# Editing a nanobody against an SMI1/KNR4 family protein

The target is an SMI1/KNR4 family protein from Bacteroidales.

Target sequence: MKSDYEEIRNLMFKLSHLGVWKFSEEGGFFIGETPYRRTTVWQNTIFPKISMKEVEIMEDEMHRRIAPSYVDFLTSFSNGLRVHRTLSLYGYRYSFKRDAAHNQQPFNLVWINQTEKPRNSTDDMFFIGTYNWDHSYLYVTPDQKVHFCHRWDATSLLTWDSITDMLISEINRIYTLFDDNGMEIDPEHPSIPVI

Starting nanobody, numbered sequentially: QVQLVESGGGLVQSGDSLRLSCTASGRIFDPDFMGWYRQAPGKRRELVADIFSNGRIYYADSVKGRFTISRDNTKDTVYLQMNSLKPEDTAVYYCNAVVYEEPEHYWGKGTQVTVSS

Predicted complex (target, then binder):
């Protein structure tokens, strides 16, 4: 478990040759600065981890429990995650202002579980993230496995045994889609794990 | 500050058509995707359609073949052409936009669509 988080961190820092910005003393990092439109963008983001206090705030707002393995991820490693602007894991947001620090917080975990679930989702599916390509979803089931599904249909198309297994597998796969300069090799190729 | 402004809502009869539009107001705005959600009274907000900057389009099953989403290539405007409207399409329609670098979606204030039988 802890060695898996260390491996994930090492994978995220493989983009360090493109720049690193530690935006928080509590462990927030932007990694891999690349051109994007009229400016630049950071490819990877690790957020400062949160405490059980923030977990409980989200659980109270949602009126449900966060999947235990995702609570462990949020409190032990990162309050969400962004990988090559392709995969986003969601977390706690304390501010909704659009100021200079707005990108130092993840997408809202409460919102994905209350507002944007596929229509055939069930109460035992806990949604944790999306893919930027088509806004397809990742969710955790009571057995703590991770599932991939389309935006419109919660039917599982791919399964990983754990969040850390999913992240190690997906970070490695996503890295094959980008060159050493952090740019997509083929922008027309879908970046989701199942087409 | 960027705001999304919807227009084109109203009261129509079953079988009629409406065209919604959504325009970003303010400074330069270049979202990765835009789309439409709707919320009927007592129901959760549901996705209707999305259009991505790469041209990919998604529709909810309930509107496929009746609704068409499109985007003005020279402006930050998205349209929803709604044909063959049904009473069950009655809802507040919200414009949505996402910029990957910004961790929050942009939302409009909504426009009411009411379809009478």
């Amino acid at each position: 478990m802890k060695s898996d988080y260390e491996e994930i961190r090492n994978l995220m820092f493989k983009l360090s040759h493109l720049g690193v910005w530690k935006f928080s003393e509590e462990g927030g990092f932007f990694i891999g600065e690349t051109p994007y439109r009229r400016t630049t963008v950071w490819q990877n983001t690790i957020f400062p981890k949160i405490s059980m206090k923030e977990v409980e705030i989200m659980e109270d707002e949602m009126h449900r429990r966060i999947a235990p393995s995702y609570v462990d991820f949020l409190t032990s490693f990162s309050n969400g995650l962004r990988v090559h602007r392709t995969l986003s894991l969601y977390g706690y947001r304390y501010s909704f202002k659009r100021d200079a620090a707005h990108n130092q917080q993840p997408f809202n975990l409460v919102w994905i579980n209350q507002t944007e679930k596929p229509r055939n989702s069930t109460d035992d599916m806990f949604f944790i993230g999306t893919y930027n390509w088509d806004h397809s979803y990742l969710y955790v089931t009571p057995d703590q496995k991770v599932h991939f599904c389309h935006r419109w249909d919660a039917t599982s198309l791919l399964t990983w045994d754990s969040i850390t297994d999913m992240l190690i597998s997906e970070i490695n796969r996503i890295y094959t889609l980008f060159d050493d300069n952090g740019m997509e090799i083929d922008p027309e190729h879908p970046s989701i794990p199942v087409i | 500050q960027v705001q999304l402004v919807e227009s084109g809502g109203g009261l129509v009869q079953s079988g009629d058509s409406l065209r919604l539009s959504c325009t970003a107001s303010g400074r330069i705005f270049d979202p990765d995707f835009m789309g439409w959600y709707r919320q009927a009274p007592g129901k959760r907000r549901e996705l209707v359609a999305d259009i991505f900057s790469n041209g990919r389009i998604y529709y909810a099953d309930s509107v496929k073949g009746r609704f068409t989403i499109s985007r003005d290539n020279t402006k930050d405007t998205v349209y929803l052409q709604m044909n063959s409207l049904k009473p069950e399409d009655t809802a507040v329609y919200y414009c949505n936009a996402v910029v990957y670098e910004e961790p929050e979606h942009y939302w409009g204030k909504g426009t009411q669509v009411t379809v009478s039988s």

Every structure here is predicted, and every binding outcome is computed from those structures rather than measured.

## Y100F+P103F

Which way does Y100F+P103F shift affinity? Upward, the prediction says, and this design becomes the parent. In the binder's CDR3, P103 lay against target R93 and H102. F103 reaches target F47, R82, N103, Q105, P106 and F107, plausibly burying more surface. F100 keeps target N132 and adds F107 and a backbone hydrogen bond to R82. Neither edit can claim sole credit.

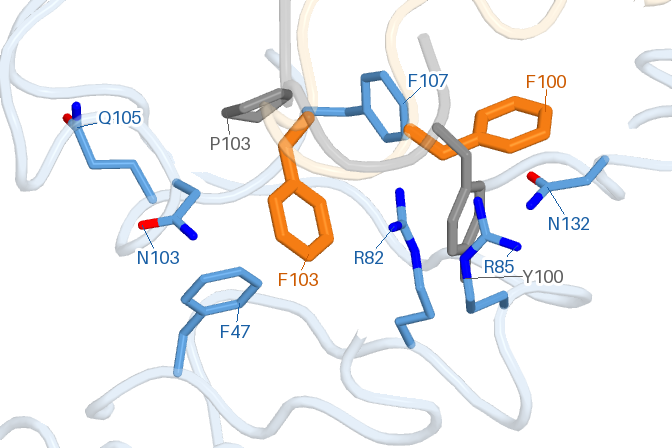
P103F and Y100F near target F47, R82, F107 and N132, with old side chains gray, new ones orange and target residues blue. These views use one predicted model apiece and draw its polar contacts as dashes; a bond that most other predictions lack is treated as absent in the text.

## S53K+H105E

Does S53K+H105E help, hurt or do nothing? It is predicted to hurt badly, so the parent stays. Binder S53, in CDR2, grazed target R37, while H105 in CDR3 rested on target F107 and W111. A charge beside those rings may be costly, but the variant finds no reliable binding position to inspect.

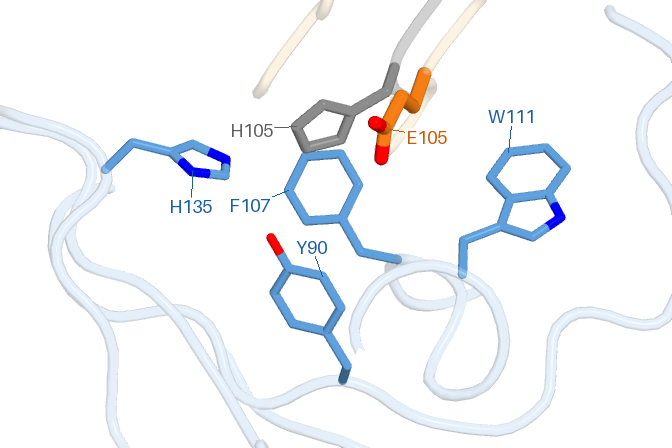
H105E with target Y90, F107, W111 and H135.

## F33L+E104L

Does F33L+E104L weaken or strengthen the association? It strengthens it in the model, giving a new parent. Binder 104 trades a salt bridge with target R93 for packing against R93, F96 and R98, whose ring and long arginine stems can accommodate leucine. In CDR1, L33 only brushes the target H135 that F33 pressed against. The two contributions cannot be separated.

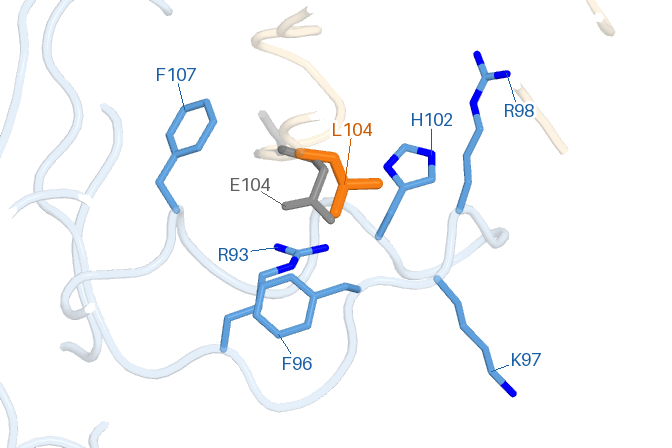
E104L with target R93, F96 and R98.

## V99K+F103L

Does binding survive V99K+F103L intact? Yes, it is predicted to be about the same, and we keep the parent. Binder L103 retains all of phenylalanine's partners, suggesting that another hydrophobic side chain can serve. Binder V99 had no stable contact, and K99 brings positive charge near target R37 and R98 without evident net cost.

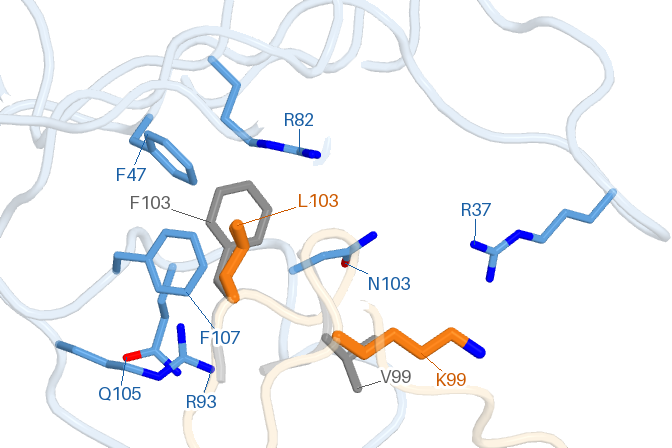
F103L and V99K with target R37, F47, R82 and F107.

## L33F+L104D

In what direction, if any, would L33F+L104D move binding? Predicted binding stays put, as does the parent. Binder F33 regains its packing on target H135. D104 keeps leucine's three partners and adds salt bridges to target R93 and R98, so this basic patch seems to accept an acid too.

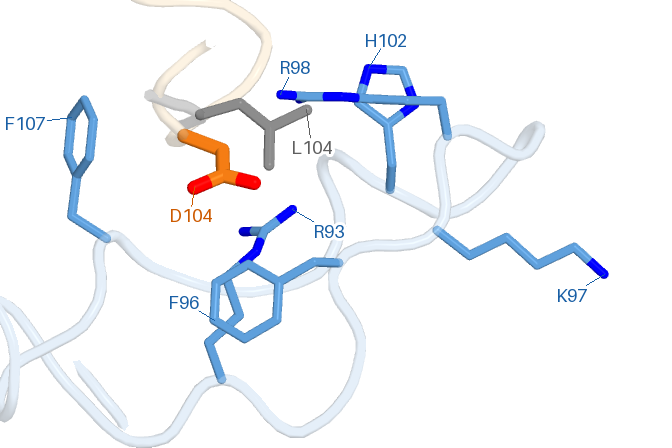
L104D with target R93, F96 and R98.

## F52Y+F103N

Briefly, what should we expect from F52Y+F103N? Much weaker predicted binding, so both edits are dropped. Asparagine at binder 103 retains only target F107 from phenylalanine's broad set of partners, a likely source of the loss. In CDR2, Y52 gains a hydrogen bond to the backbone of target D134 but loses contact with W133.

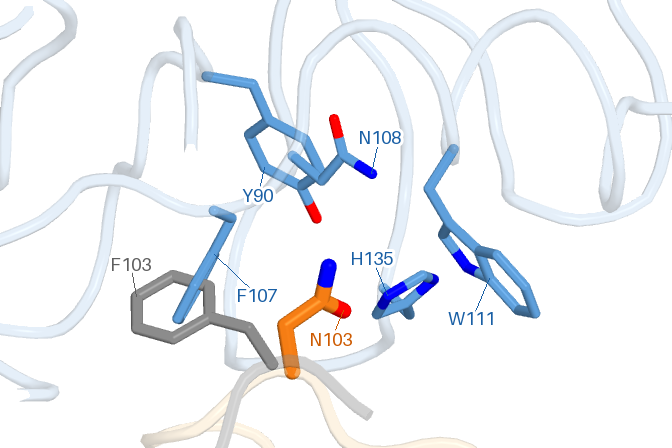
F103N with target Y90, F107 and W111, the old binder laid onto the new pose.

## F52M+F100L

Where does F52M+F100L send affinity? Sharply downward in the prediction, and the parent stands. Both binder positions keep their partners, with M52 adding target H135 and L100 adding target F107. Binder R56 loses a hydrogen bond to target W133, but the contacts hardly explain so large a drop. Losing two rigid aromatic rings may matter.

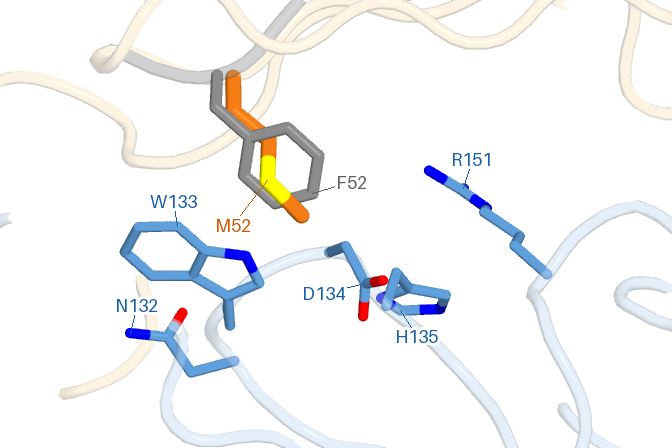
F52M with target W133, D134 and H135.

## L104M+Y106R

How would you rate L104M+Y106R? It hurts greatly in the model and is set aside. Binder L104 sat against target R93, F96 and R98, and Y106 hydrogen-bonded to R98. An arginine at 106 could repel that partner, though without a dependable pose this remains a guess.

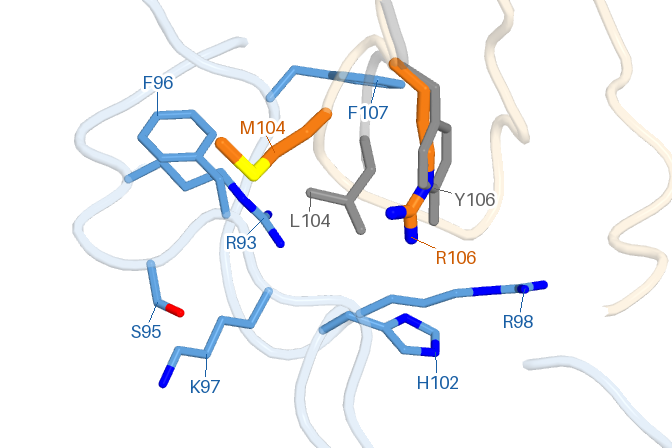
L104M and Y106R near target R93, F96 and R98, the variant laid onto the earlier design's pose.

## I28D+F100Y

Is the association weaker or stronger with I28D+F100Y? Stronger, as computed, and both edits carry forward. The restored binder Y100 keeps its contacts with target R82 and N132, adds packing on F107 and H135, and hydrogen-bonds to H135 and the N132 backbone. Its hydroxyl plausibly suits this polar rim. In CDR1, D28 keeps isoleucine's backbone bond to target R98, and its charge may help too.

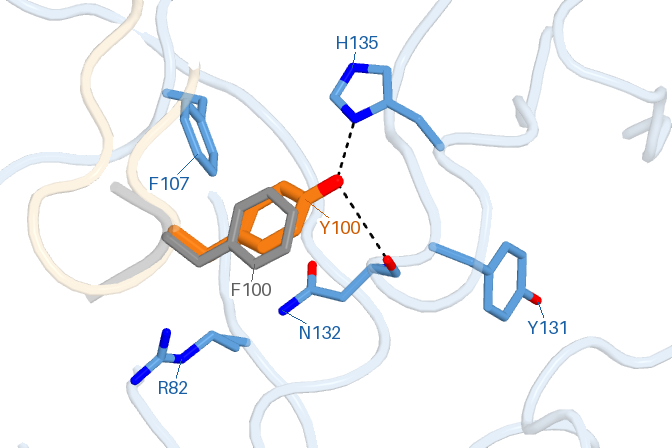
F100Y with target R82, F107, N132 and H135.

## F103R+L104D

Does binding come through F103R+L104D unharmed? No, it is predicted to weaken greatly, with no convincing pose, and the parent remains. Aspartate at binder 104 was tolerated earlier, so suspicion falls on F103R. It would put positive charge beside target R82, where phenylalanine nestled against F47, P106 and F107.

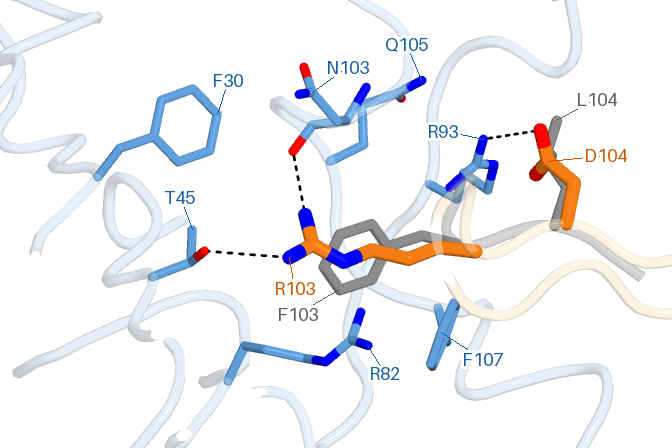
F103R and L104D with target R82, R93 and F107.

## S53K+V99S

Would S53K+V99S move binding either way? Hardly at all in the prediction, so the parent is retained. Binder 53 goes from no lasting contact to a like charge near target R37, while S99 skims target F107 as valine did. Tolerance of K53 here points to H105E as the likelier problem in their earlier pairing.

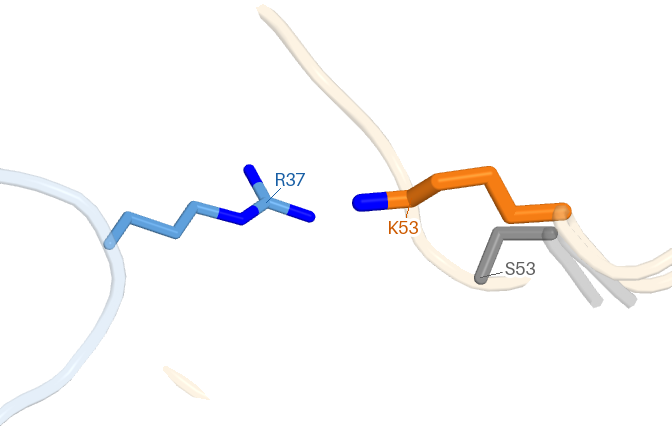
S53K with target R37.

## F52M+F103D

What is the expected effect of F52M+F103D? Greatly diminished binding is expected, and neither edit is kept. The model cannot settle on a pose. Binder F52 had rested on target D134, and F103 among largely nonpolar partners. Burying aspartate there is probably costly, but M52 has also appeared in a much weaker design.

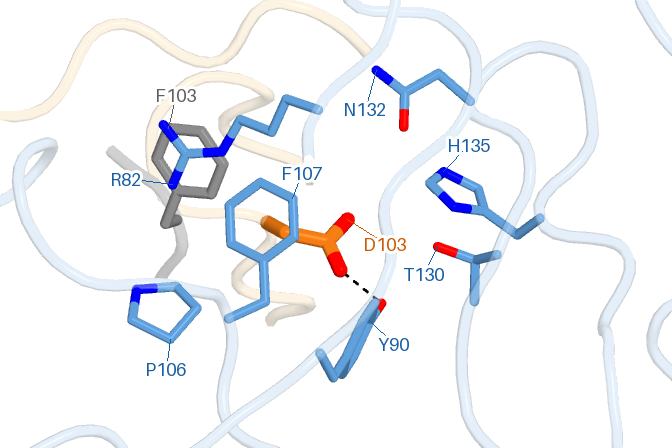
F103D with target R82, P106 and F107.

## D30N+V99S

Can you predict the shift in affinity from D30N+V99S? It is likely unchanged, and the parent holds. In the binder's CDR1, N30 gives up aspartate's salt bridge and only grazes target R37, while S99 remains marginal to target F107. That bridge appears dispensable, perhaps because water competes for it.

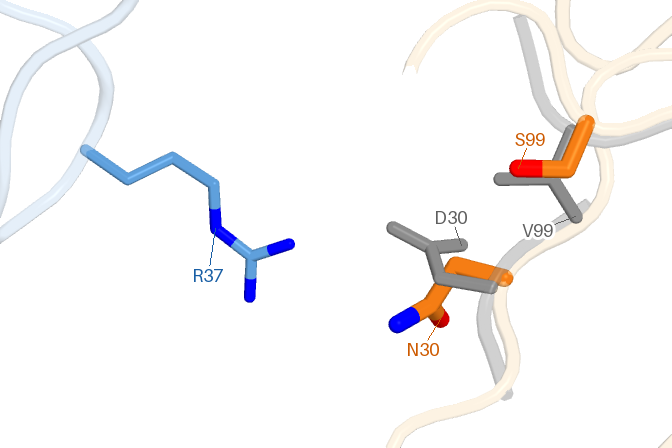
D30N and V99S with target R37.

## Y58M+Y100M

Is Y58M+Y100M helpful, harmful or neutral? Harmful, by prediction, so we stay with the parent. In CDR2, binder M58 keeps target W152 and adds R151. Binder M100 still meets target R82, F107 and N132, but loses H135 and tyrosine's side-chain hydrogen bonds, which plausibly explains the decline.

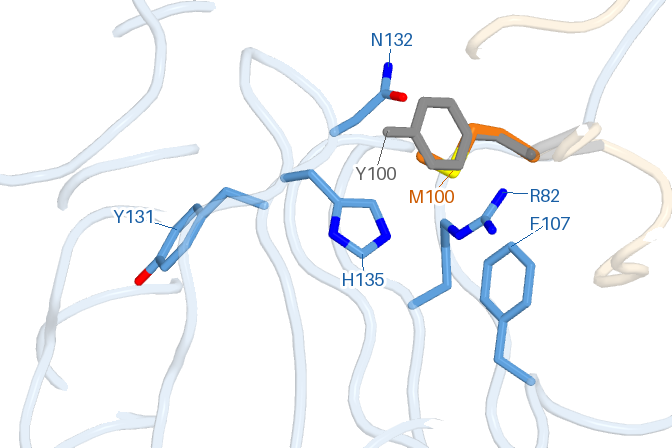
Y100M with target R82, F107, N132 and H135.

## V99S+L104E

Does V99S+L104E loosen or tighten the association? Neither, in the model, and the parent is unchanged. Binder S99 again just brushes target F107. E104 exchanges leucine's packing on target F96 and R98 for a salt bridge with R93. The trade seems even, which cautions against crediting leucine alone for the F33L+E104L gain.

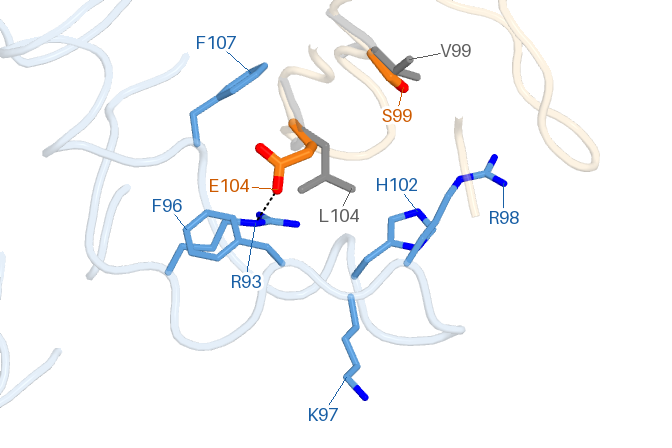
L104E and V99S with target R93, F96 and R98.

## F52Y+L104W

Does binding withstand F52Y+L104W? No, predicted binding falls steeply, and both edits are discarded. Binder Y52 adds hydrogen bonds to target D134 and R151, and W104 adds target K97 to leucine's partners. Yet binder V2, R27 and D28 all lose target R98. The bulky indole may disturb that loop, although Y52 is also suspect.

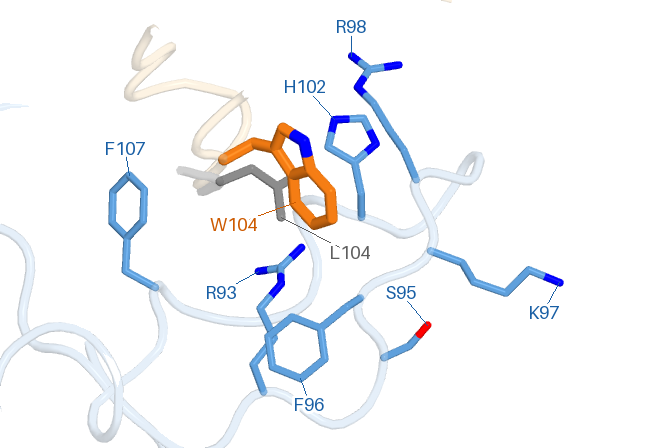
L104W with target R93, F96, K97 and R98.

## F52R+H105V

Which way, if any, does F52R+H105V take binding? Downward, as modelled, leaving the parent in place. Binder R52 swaps packing on target D134 for hydrogen bonds to N132, and sits near the like-charged R151. The smaller V105 keeps target F107 but loses W111. Either change could account for the drop.

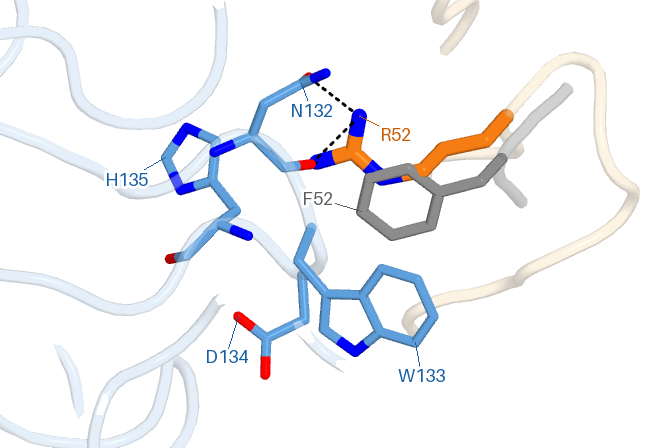
F52R with target N132, W133, D134 and H135.

## L33D+D50W

What is your short forecast for L33D+D50W? Essentially no effect is expected, so the edits are not adopted. In CDR2, binder W50 gives up a salt bridge with target R151 but packs against and hydrogen-bonds to H135. Binder D33 and Y100 both lose their packing on that histidine, so gains and losses may cancel.

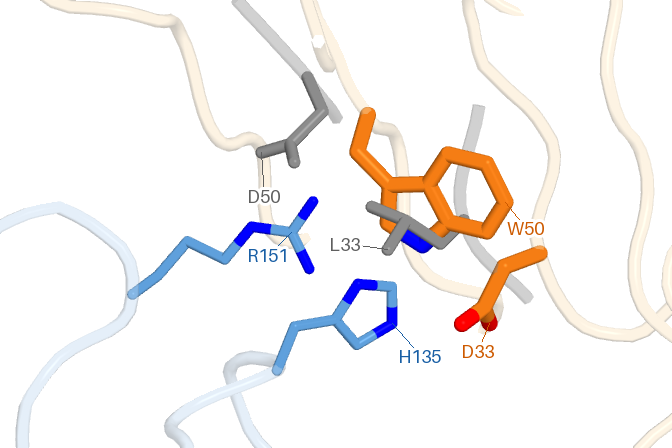
D50W and L33D with target H135 and R151.

## What the predictions favor

The best design comes from I28D+F100Y and is predicted to bind far better than the start, with a confidently modelled interface. It carries I28D, F33L, P103F and E104L, with Y100 restored.

Final sequence: QVQLVESGGGLVQSGDSLRLSCTASGRDFDPDLMGWYRQAPGKRRELVADIFSNGRIYYADSVKGRFTISRDNTKDTVYLQMNSLKPEDTAVYYCNAVVYEEFLHYWGKGTQVTVSS

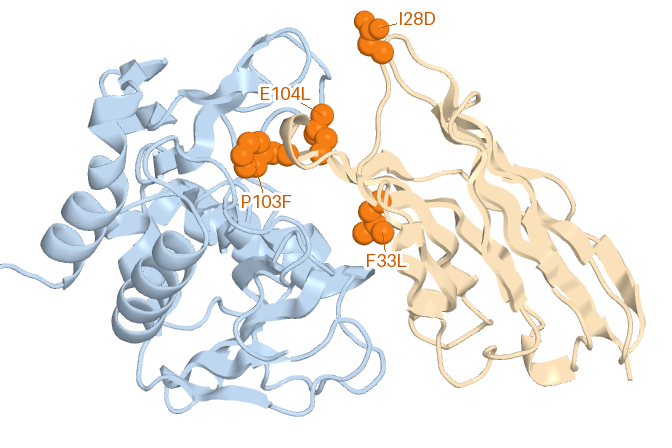
The whole final complex, with the target pale blue, the binder pale orange and side chains that differ from the start as orange spheres.

Because the edits came in pairs, these preferences are inferences. The predictions favor an interface centered on CDR3, with phenylalanine or leucine at binder 103 against target F47, P106 and F107. They favor tyrosine at binder 100, bonding to target N132 and H135, and histidine at 105, against target F107 and W111. Binder 104 can be leucine or an acid beside target R93 and R98. In CDR2, F52 is worth keeping against target D134, since every design replacing it fares worse.

Binder positions 30, 33, 50, 53 and 99 appear more forgiving. The predictions disfavor polar or charged residues at binder 103, an acid at 105, and possibly great bulk at 104 or arginine at 106, beside the target's R98.